Side-chain swaps in a nanobody designed against an acyl-CoA thioesterase

The target was an acyl-CoA thioesterase from Lujinxingiaceae: MNKNSPFQIEITVRGYELDAFNHVNHAVYLQYFEHARWMAFKELGLDALSEAGLAFVVRRAAVDYFEPARLFDELYVRLWIERAGTTSLTFGQDLVRKNDQQVLALAEIVAVCIGANGRPHPLPQQWKQAS

The starting nanobody, numbered sequentially rather than by an antibody scheme, was: EVQLQESGGGLVQAGGSLRLSCAASGSISSKYHAGWYRQAPGKQREVVAVISSRGRTAYVDSVKGRFTISRDNAKNTVYLQMNSLKPEDTAVYYCNVKRADSYGPKEWGKGTLVTVSS

The two are predicted to dock like this:
């Protein structure tokens, strides 16, 4: 998956996600981004990697917020691999409102592959490619 | 208040390229997000590309791999490089800026027409 052909899920905003101004809480955007990563990992066979004792942990998340999401907005949460290192993946993610295609937020997420001993582990080959 | 002026539009054959520029009257340094939008006749204005105050970009799916947004803060200018143009890209293209520290109003340019002939 790359920026031109990202992985994508759909979410409809729920009432408990709102802050006092009827905007989706900024921290909830991170939960949307994480859910998209879980769904992509499921499609790529993460359960097989977990049985091998490998996991990803987030080391850094950076988010630029453009526009608020509001109750019942239908959102695309998109995900691509920006960079692959030896033990880390940098994900690009965005949040887009379906009906007007407005970009609501952009994120960069650095995740590290760790082994059963909790130490960094080389990325499985299926995560290293693209170029 | 920041005033914006687009340039670089025109008539181009399908498969061709154009580069749009959006010059700002004041500093749009690291305090502003910027974007390009377009509006075809009879349609709603749609986002094309955005660039954050820190340089992160996003694109509408229909232009990914063909268009590139960039900014030059020293020149107070935002660019849209449009390659592999298609007739469906025909529209008036608008740039905007908004402060990165708020959800306040966007400042819009007047637009530049891009016509892509088949």
């Amino acid at each position: 998956m790359n920026k031109n052909s990202p992985f994508q899920i759909e979410i409809t905003v729920r009432g408990y996600e709102l802050d006092a101004f009827n905007h989706v809480n900024h921290a909830v955007y991170l939960q949307y981004f994480e859910h998209a990563r879980w769904m992509a990992f499921k499609e790529l066979g993460l359960d097989a990697l977990s049985e091998a004792g490998l996991a990803f942990v987030v080391r850094r998340a950076a988010v630029d917020y453009f526009e608020p999401a509001r109750l019942f907005d239908e959102l695309y949460v998109r995900l691509w691999i920006e960079r692959a290192g030896t033990t880390s993946l940098t994900f690009g993610q965005d949040l887009v409102r379906k009906n007007d295609q407005q970009v609501l937020a952009l994120a960069e997420i650095v995740a590290v592959c760790i082994g059963a001993n909790g130490r960094p582990h080389p990325l499985p080959q299926q995560w290293k490619q693209a170029s | 208040e920041v005033q914006l002026q687009e340039s670089g539009g025109g008539l181009v054959q399908a498969g061709g390229s154009l580069r749009l520029s959006c010059a700002a009257s004041g500093s749009i340094s690291s305090k502003y997000h910027a974007g390009w939008y377009r509006q075809a006749p009879g349609k709603q204005r749609e986002v094309v590309a955005v660039i954050s105050s820190r340089g992160r970009t996003a694109y509408v799916d229909s232009v990914k791999g063909r268009f590139t947004i960039s900014r030059d803060n020293a020149k107070n200018t935002v660019y849209l490089q449009m390659n592999s143009l298609k007739p469906e890209d025909t529209a008036v293209y608008y740039c905007n800026v908004k402060r990165a520290d708020s959800y306040g109003p966007k400042e819009w340019g007047k637009g530049t027409l891009v016509t892509v002939s088949s």

All structures and binding effects described here were computed, and only experiments could confirm them.

Step 1. The swap T57D, in the binder's CDR2, improved predicted binding. Thr57 had made hydrogen bonds to the target's Lys3 through both its backbone and its side chain. Aspartate kept the backbone bond and turned the side-chain contact into a salt bridge, so the gain probably came from giving the positive lysine a negative partner. Asp57 entered the parent sequence, the best design so far, on which each new swap was made.

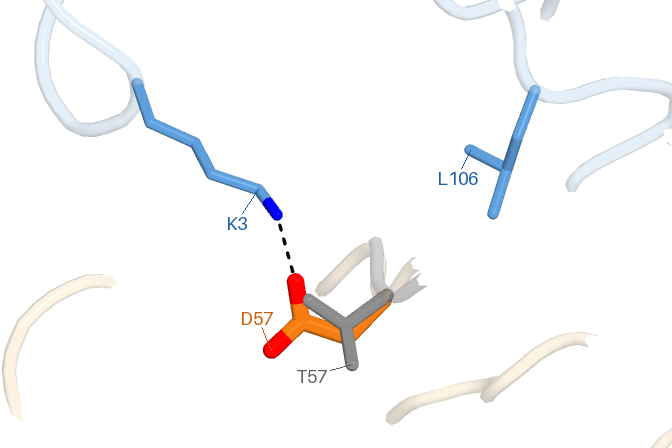
The T57D swap, with the old side chain in gray, the new one in orange, and target residues Lys3 and Leu106 in blue. Only one of the repeated predictions is pictured each time, with dashes for its possible hydrogen bonds; some don't hold up in repeat predictions, and the text doesn't count them.

Step 2. With H33N in CDR1, predicted binding was essentially unchanged. Like histidine, asparagine hydrogen-bonded to the backbone of the target's Tyr65 and rested against Phe66, although it no longer touched Asp64. Contacts also shifted around the binder's Arg56 and Tyr103. A smaller polar side chain apparently could do the main job here, but it offered no advantage, and His33 stayed.

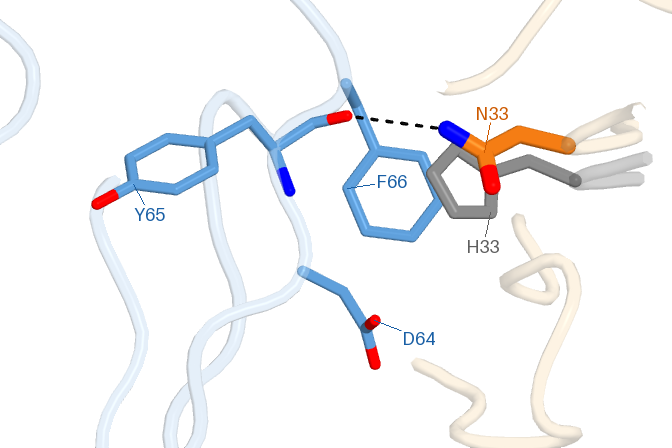
The H33N swap beside target residues Asp64, Tyr65 and Phe66.

Step 3. Predicted affinity decreased with R56L in CDR2. In the parent model, Arg56 lay against the target's Leu106 and Glu108 and formed a salt bridge with the glutamate. Leucine touched the target's Leu106 and Ala107 but had no charge to offer, which suggested that nonpolar contact alone was a poor substitute on this partly acidic surface. The swap was dropped.

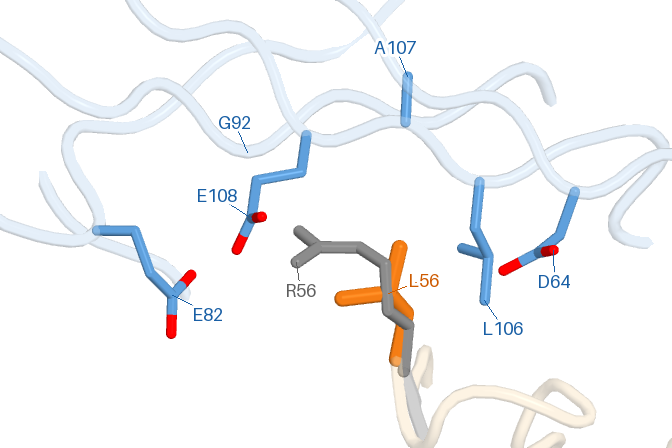
The R56L swap with nearby target residues, including Leu106, Ala107 and Glu108.

Step 4. A58F, also in CDR2, made predicted binding much stronger. Alanine's methyl group had reached only Val103 and Leu106 of the target, whereas the phenyl ring kept those contacts and extended to Asp94 and Val96. Covering more of this largely hydrophobic patch likely outweighed the contacts lost elsewhere, between binder His33 and target Asp64 and between binder Val60 and target Gln101. Phe58 joined Asp57 in the parent sequence.

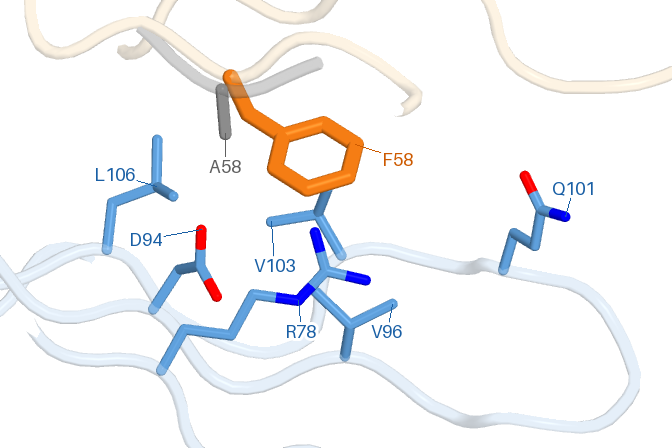
The A58F swap among target residues including Asp94, Val96, Val103 and Leu106.

Step 5. Adding a hydroxyl to that ring, through F58Y, left predicted binding about the same. Tyrosine covered the same target residues, Asp94, Val96, Val103 and Leu106, and gained no hydrogen bond across the interface. The aromatic ring common to both residues seemed to be what mattered, and the parent sequence kept phenylalanine.

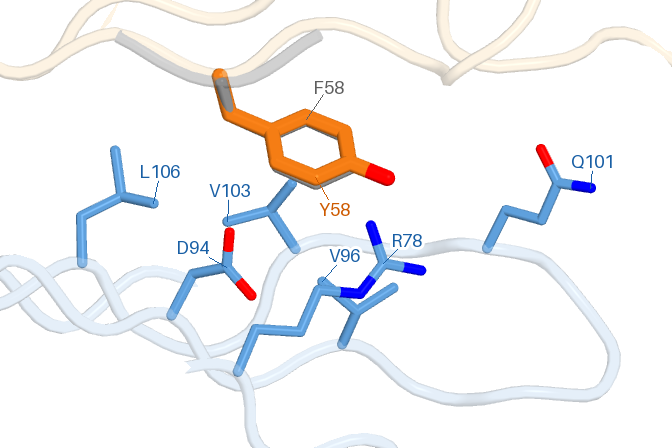
The F58Y swap, with the target's Asp94, Val96, Val103 and Leu106 among the residues drawn.

Step 6. The CDR2 swap R56H was predicted to impair binding. In the current parent model, Arg56 formed its salt bridge with the target's Asp64 and also lay along Leu106 and Ala107. Histidine, shorter and mostly uncharged at neutral pH, only grazed Asp64, Leu106 and Glu108. The binder's His33 and Val60 regained the contacts lost in step 4, but its Lys98 lost a salt bridge to target Glu67. Reduced reach and charge were plausible causes, and Arg56 remained.

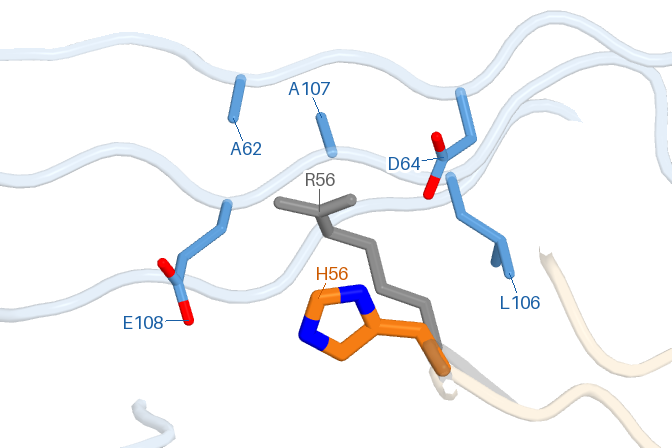
The R56H swap near target residues Ala62, Asp64, Leu106, Ala107 and Glu108.

Step 7. Reversing a CDR2 charge with D57R gave weaker predicted binding. Both the salt bridge and the backbone hydrogen bond to the target's Lys3 disappeared, and the arginine merely brushed the target's Leu106. Renewed contact between binder His33 and target Asp64 did not compensate. Together with step 1, this suggested a simple electrostatic preference beside the lysine: negative over neutral, with positive least favored. Asp57 was retained.

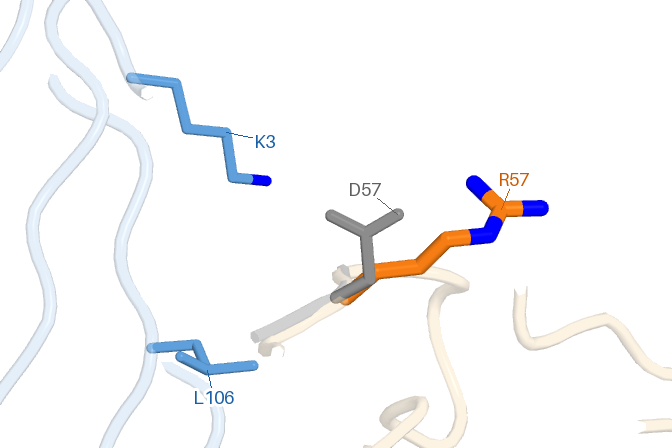
The D57R swap with target residues Lys3 and Leu106.

Step 8. The modelled interface deteriorated sharply with S52V in CDR2. Ser52 had hydrogen-bonded to the target's Asp64 while fitting against both that residue and Phe66. The variant could not be placed reliably on the target, so its contacts were unknown. Valine's branched shape and lack of a hydroxyl might have crowded the site and removed the bond, but this was an inference from chemistry alone. Serine stayed.

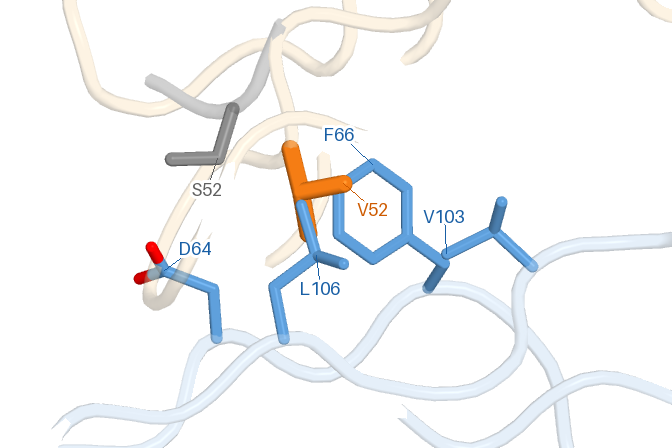
The S52V swap, with the variant laid onto the earlier design's pose, beside target residues Asp64, Phe66, Val103 and Leu106.

Step 9. In CDR3, S102M increased predicted affinity. Ser102 had made no lasting contact with the target, but methionine settled against its His26, Tyr29, Tyr65, Glu67 and Pro68. A long, flexible, nonpolar side chain probably suited this ring-rich surface. Nearby binder residues adjusted too: Tyr103 left target Phe66 and Glu67 and gained a hydrogen bond to His23, Lys106 gained one to target Gln102, and Lys98 lost its salt bridge to target Glu67. Met102 was carried forward with Asp57 and Phe58.

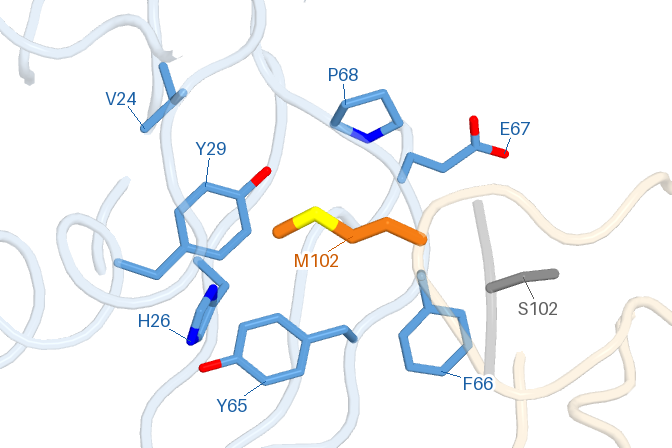
The S102M swap, with the old binder laid onto the new pose, among target residues including His26, Tyr29, Tyr65, Glu67 and Pro68.

Step 10. Predicted binding held roughly steady after D101G, next door in CDR3. Asp101 had only skimmed the target's Tyr65 and Phe66, while glycine made a backbone-to-backbone hydrogen bond with Tyr65. The binder's Lys98 gained contact with target Phe66 and Glu67, but its Tyr37 and Lys106 lost their hydrogen bonds to target Gln102. The gains and losses may have cancelled, and the swap was not adopted.

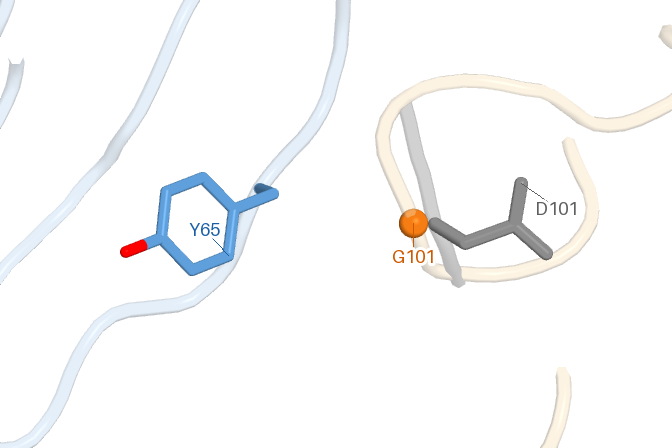
The D101G swap next to the target's Tyr65.

Step 11. R56D, a charge reversal in CDR2, reduced predicted binding. Arg56 now rested on the target's Leu106 and Ala107 without a salt bridge. Aspartate gave up that contact and put a negative charge near the target's Asp64, and binder Lys106 lost its hydrogen bond to target Gln102. Repulsion and lost packing could both have contributed. The parent sequence stayed as it was.

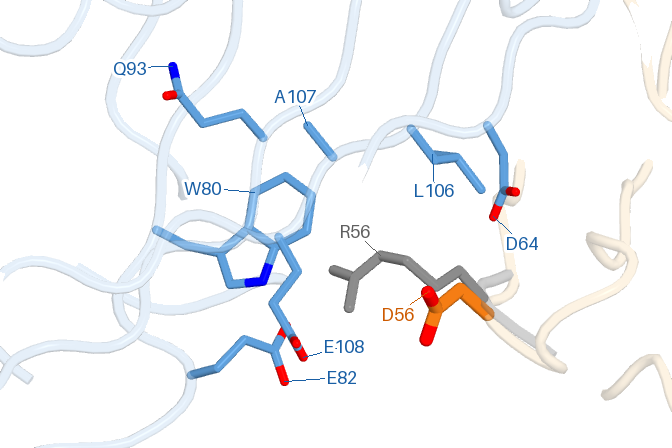
The R56D swap with surrounding target residues, including Asp64, Leu106, Ala107 and Glu108.

Step 12. Predicted binding was far weaker with S52N in CDR2. Asparagine still hydrogen-bonded to the target's Asp64 but lost serine's contact with Phe66. The binder's Val47, Arg54 and Arg56 also lost contact with target Gln101, Asp64 and Ala107, respectively. Keeping the hydrogen bond was therefore not enough. Since valine had fared badly too, serine's small size was probably important, and Ser52 was kept.

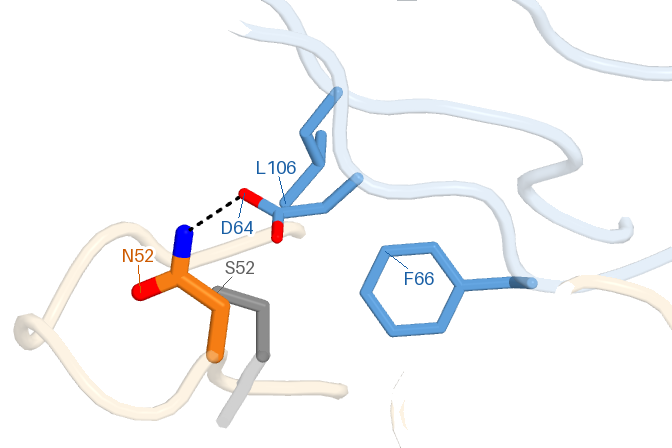
The S52N swap beside target residues Asp64, Phe66 and Leu106.

Step 13. K106S, in CDR3, made little difference to predicted affinity. Lys106 had formed a salt bridge with the target's Glu67 and a hydrogen bond with its Gln102. Serine made no persistent contact, and the bond from binder Tyr37 to target Gln102 vanished as well. The contacts did not explain why this cost so little, although polar pairs often add little when water can replace either partner. Lys106 stayed in the parent sequence.

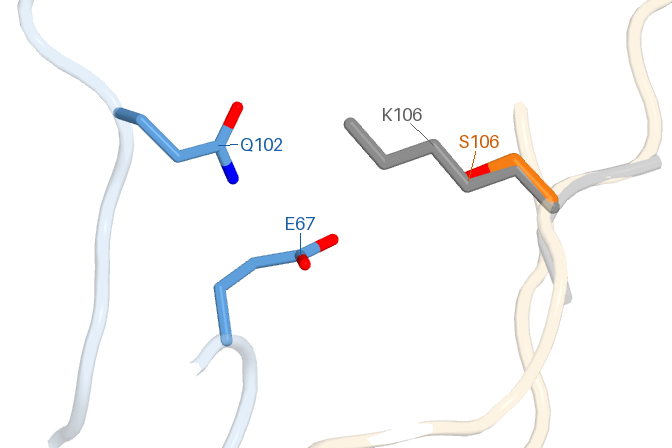
The K106S swap with target residues Glu67 and Gln102.

Step 14. A large decrease in predicted affinity followed H33F in CDR1. Phenylalanine lay against the target's Asp64, Tyr65 and Phe66, but could not make histidine's hydrogen bond to the Tyr65 backbone. Binder Arg54 also lost contact with target Asp64, and binder Lys106 its bond to target Gln102. Because asparagine had preserved both the backbone bond and predicted binding in step 2, hydrogen bonding seemed to matter more here than having a ring. His33 was retained.

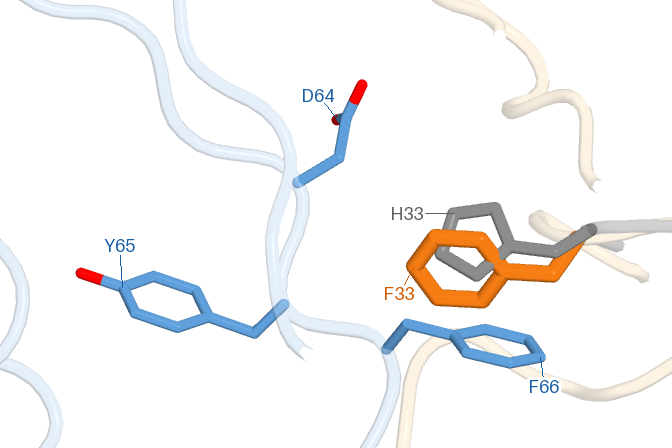
The H33F swap alongside target residues Asp64, Tyr65 and Phe66.

Step 15. The CDR2 swap R56Y was predicted to impair binding severely. Where arginine had touched the target's Leu106 and Ala107, tyrosine touched Leu106 and Glu108 and hydrogen-bonded to the glutamate. These reasonable-looking contacts did not account for so large a loss. Every replacement tried here lacked arginine's positive charge and long, flexible chain, either of which might have mattered near the target's Asp64 and Glu108. The swap was discarded.

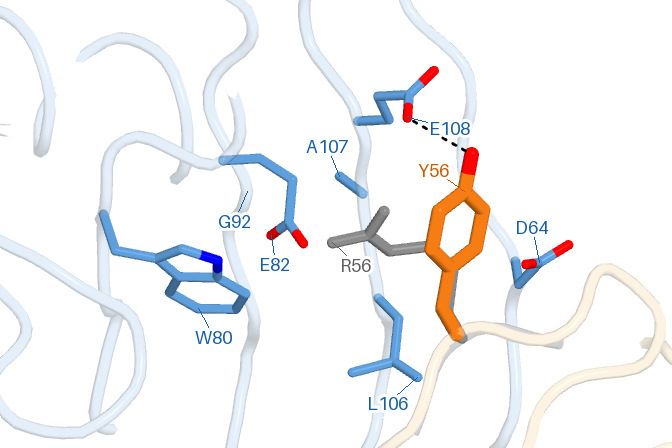
The R56Y swap among target residues including Asp64, Leu106, Ala107 and Glu108.

The best design overall carried T57D, A58F and S102M. Its interface was modelled with confidence, and its predicted binding was much stronger than that of the starting nanobody.

Its sequence was: EVQLQESGGGLVQAGGSLRLSCAASGSISSKYHAGWYRQAPGKQREVVAVISSRGRDFYVDSVKGRFTISRDNAKNTVYLQMNSLKPEDTAVYYCNVKRADMYGPKEWGKGTLVTVSS

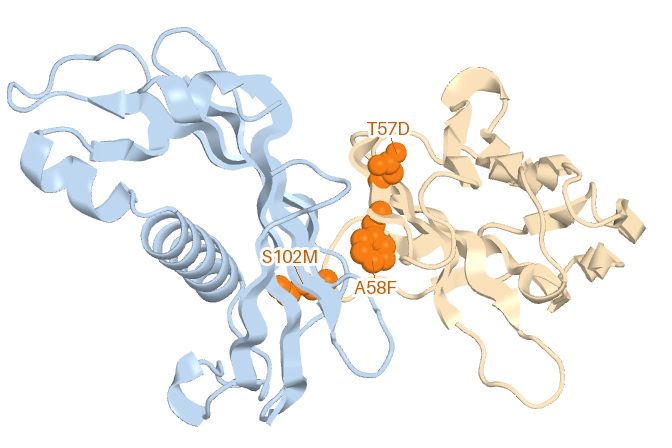
The whole final complex, with the target in pale blue, the binder in pale orange, and the side chains that differ from the start as orange spheres.

Against this target, the predictions favored a binder that covered two largely nonpolar patches. An aromatic ring at binder position 58, either phenylalanine or tyrosine, suited the target's Val96, Val103 and Leu106. Methionine at binder position 102 suited the surface around the target's His26, Tyr29, Tyr65 and Pro68. The predictions also favored local charge matching, with aspartate at position 57 facing the target's Lys3 and arginine at position 56 near its Asp64 and Glu108.

Along the target's stretch from Asp64 to Phe66, the models preferred a small serine at binder position 52 and a hydrogen-bonding side chain, histidine or asparagine, at position 33. Binder positions 101 and 106 tolerated the single swap tried at each. The predictions argued against enlarging Ser52, putting a purely nonpolar ring at position 33, placing a positive charge at position 57, or replacing Arg56 with a neutral or acidic residue.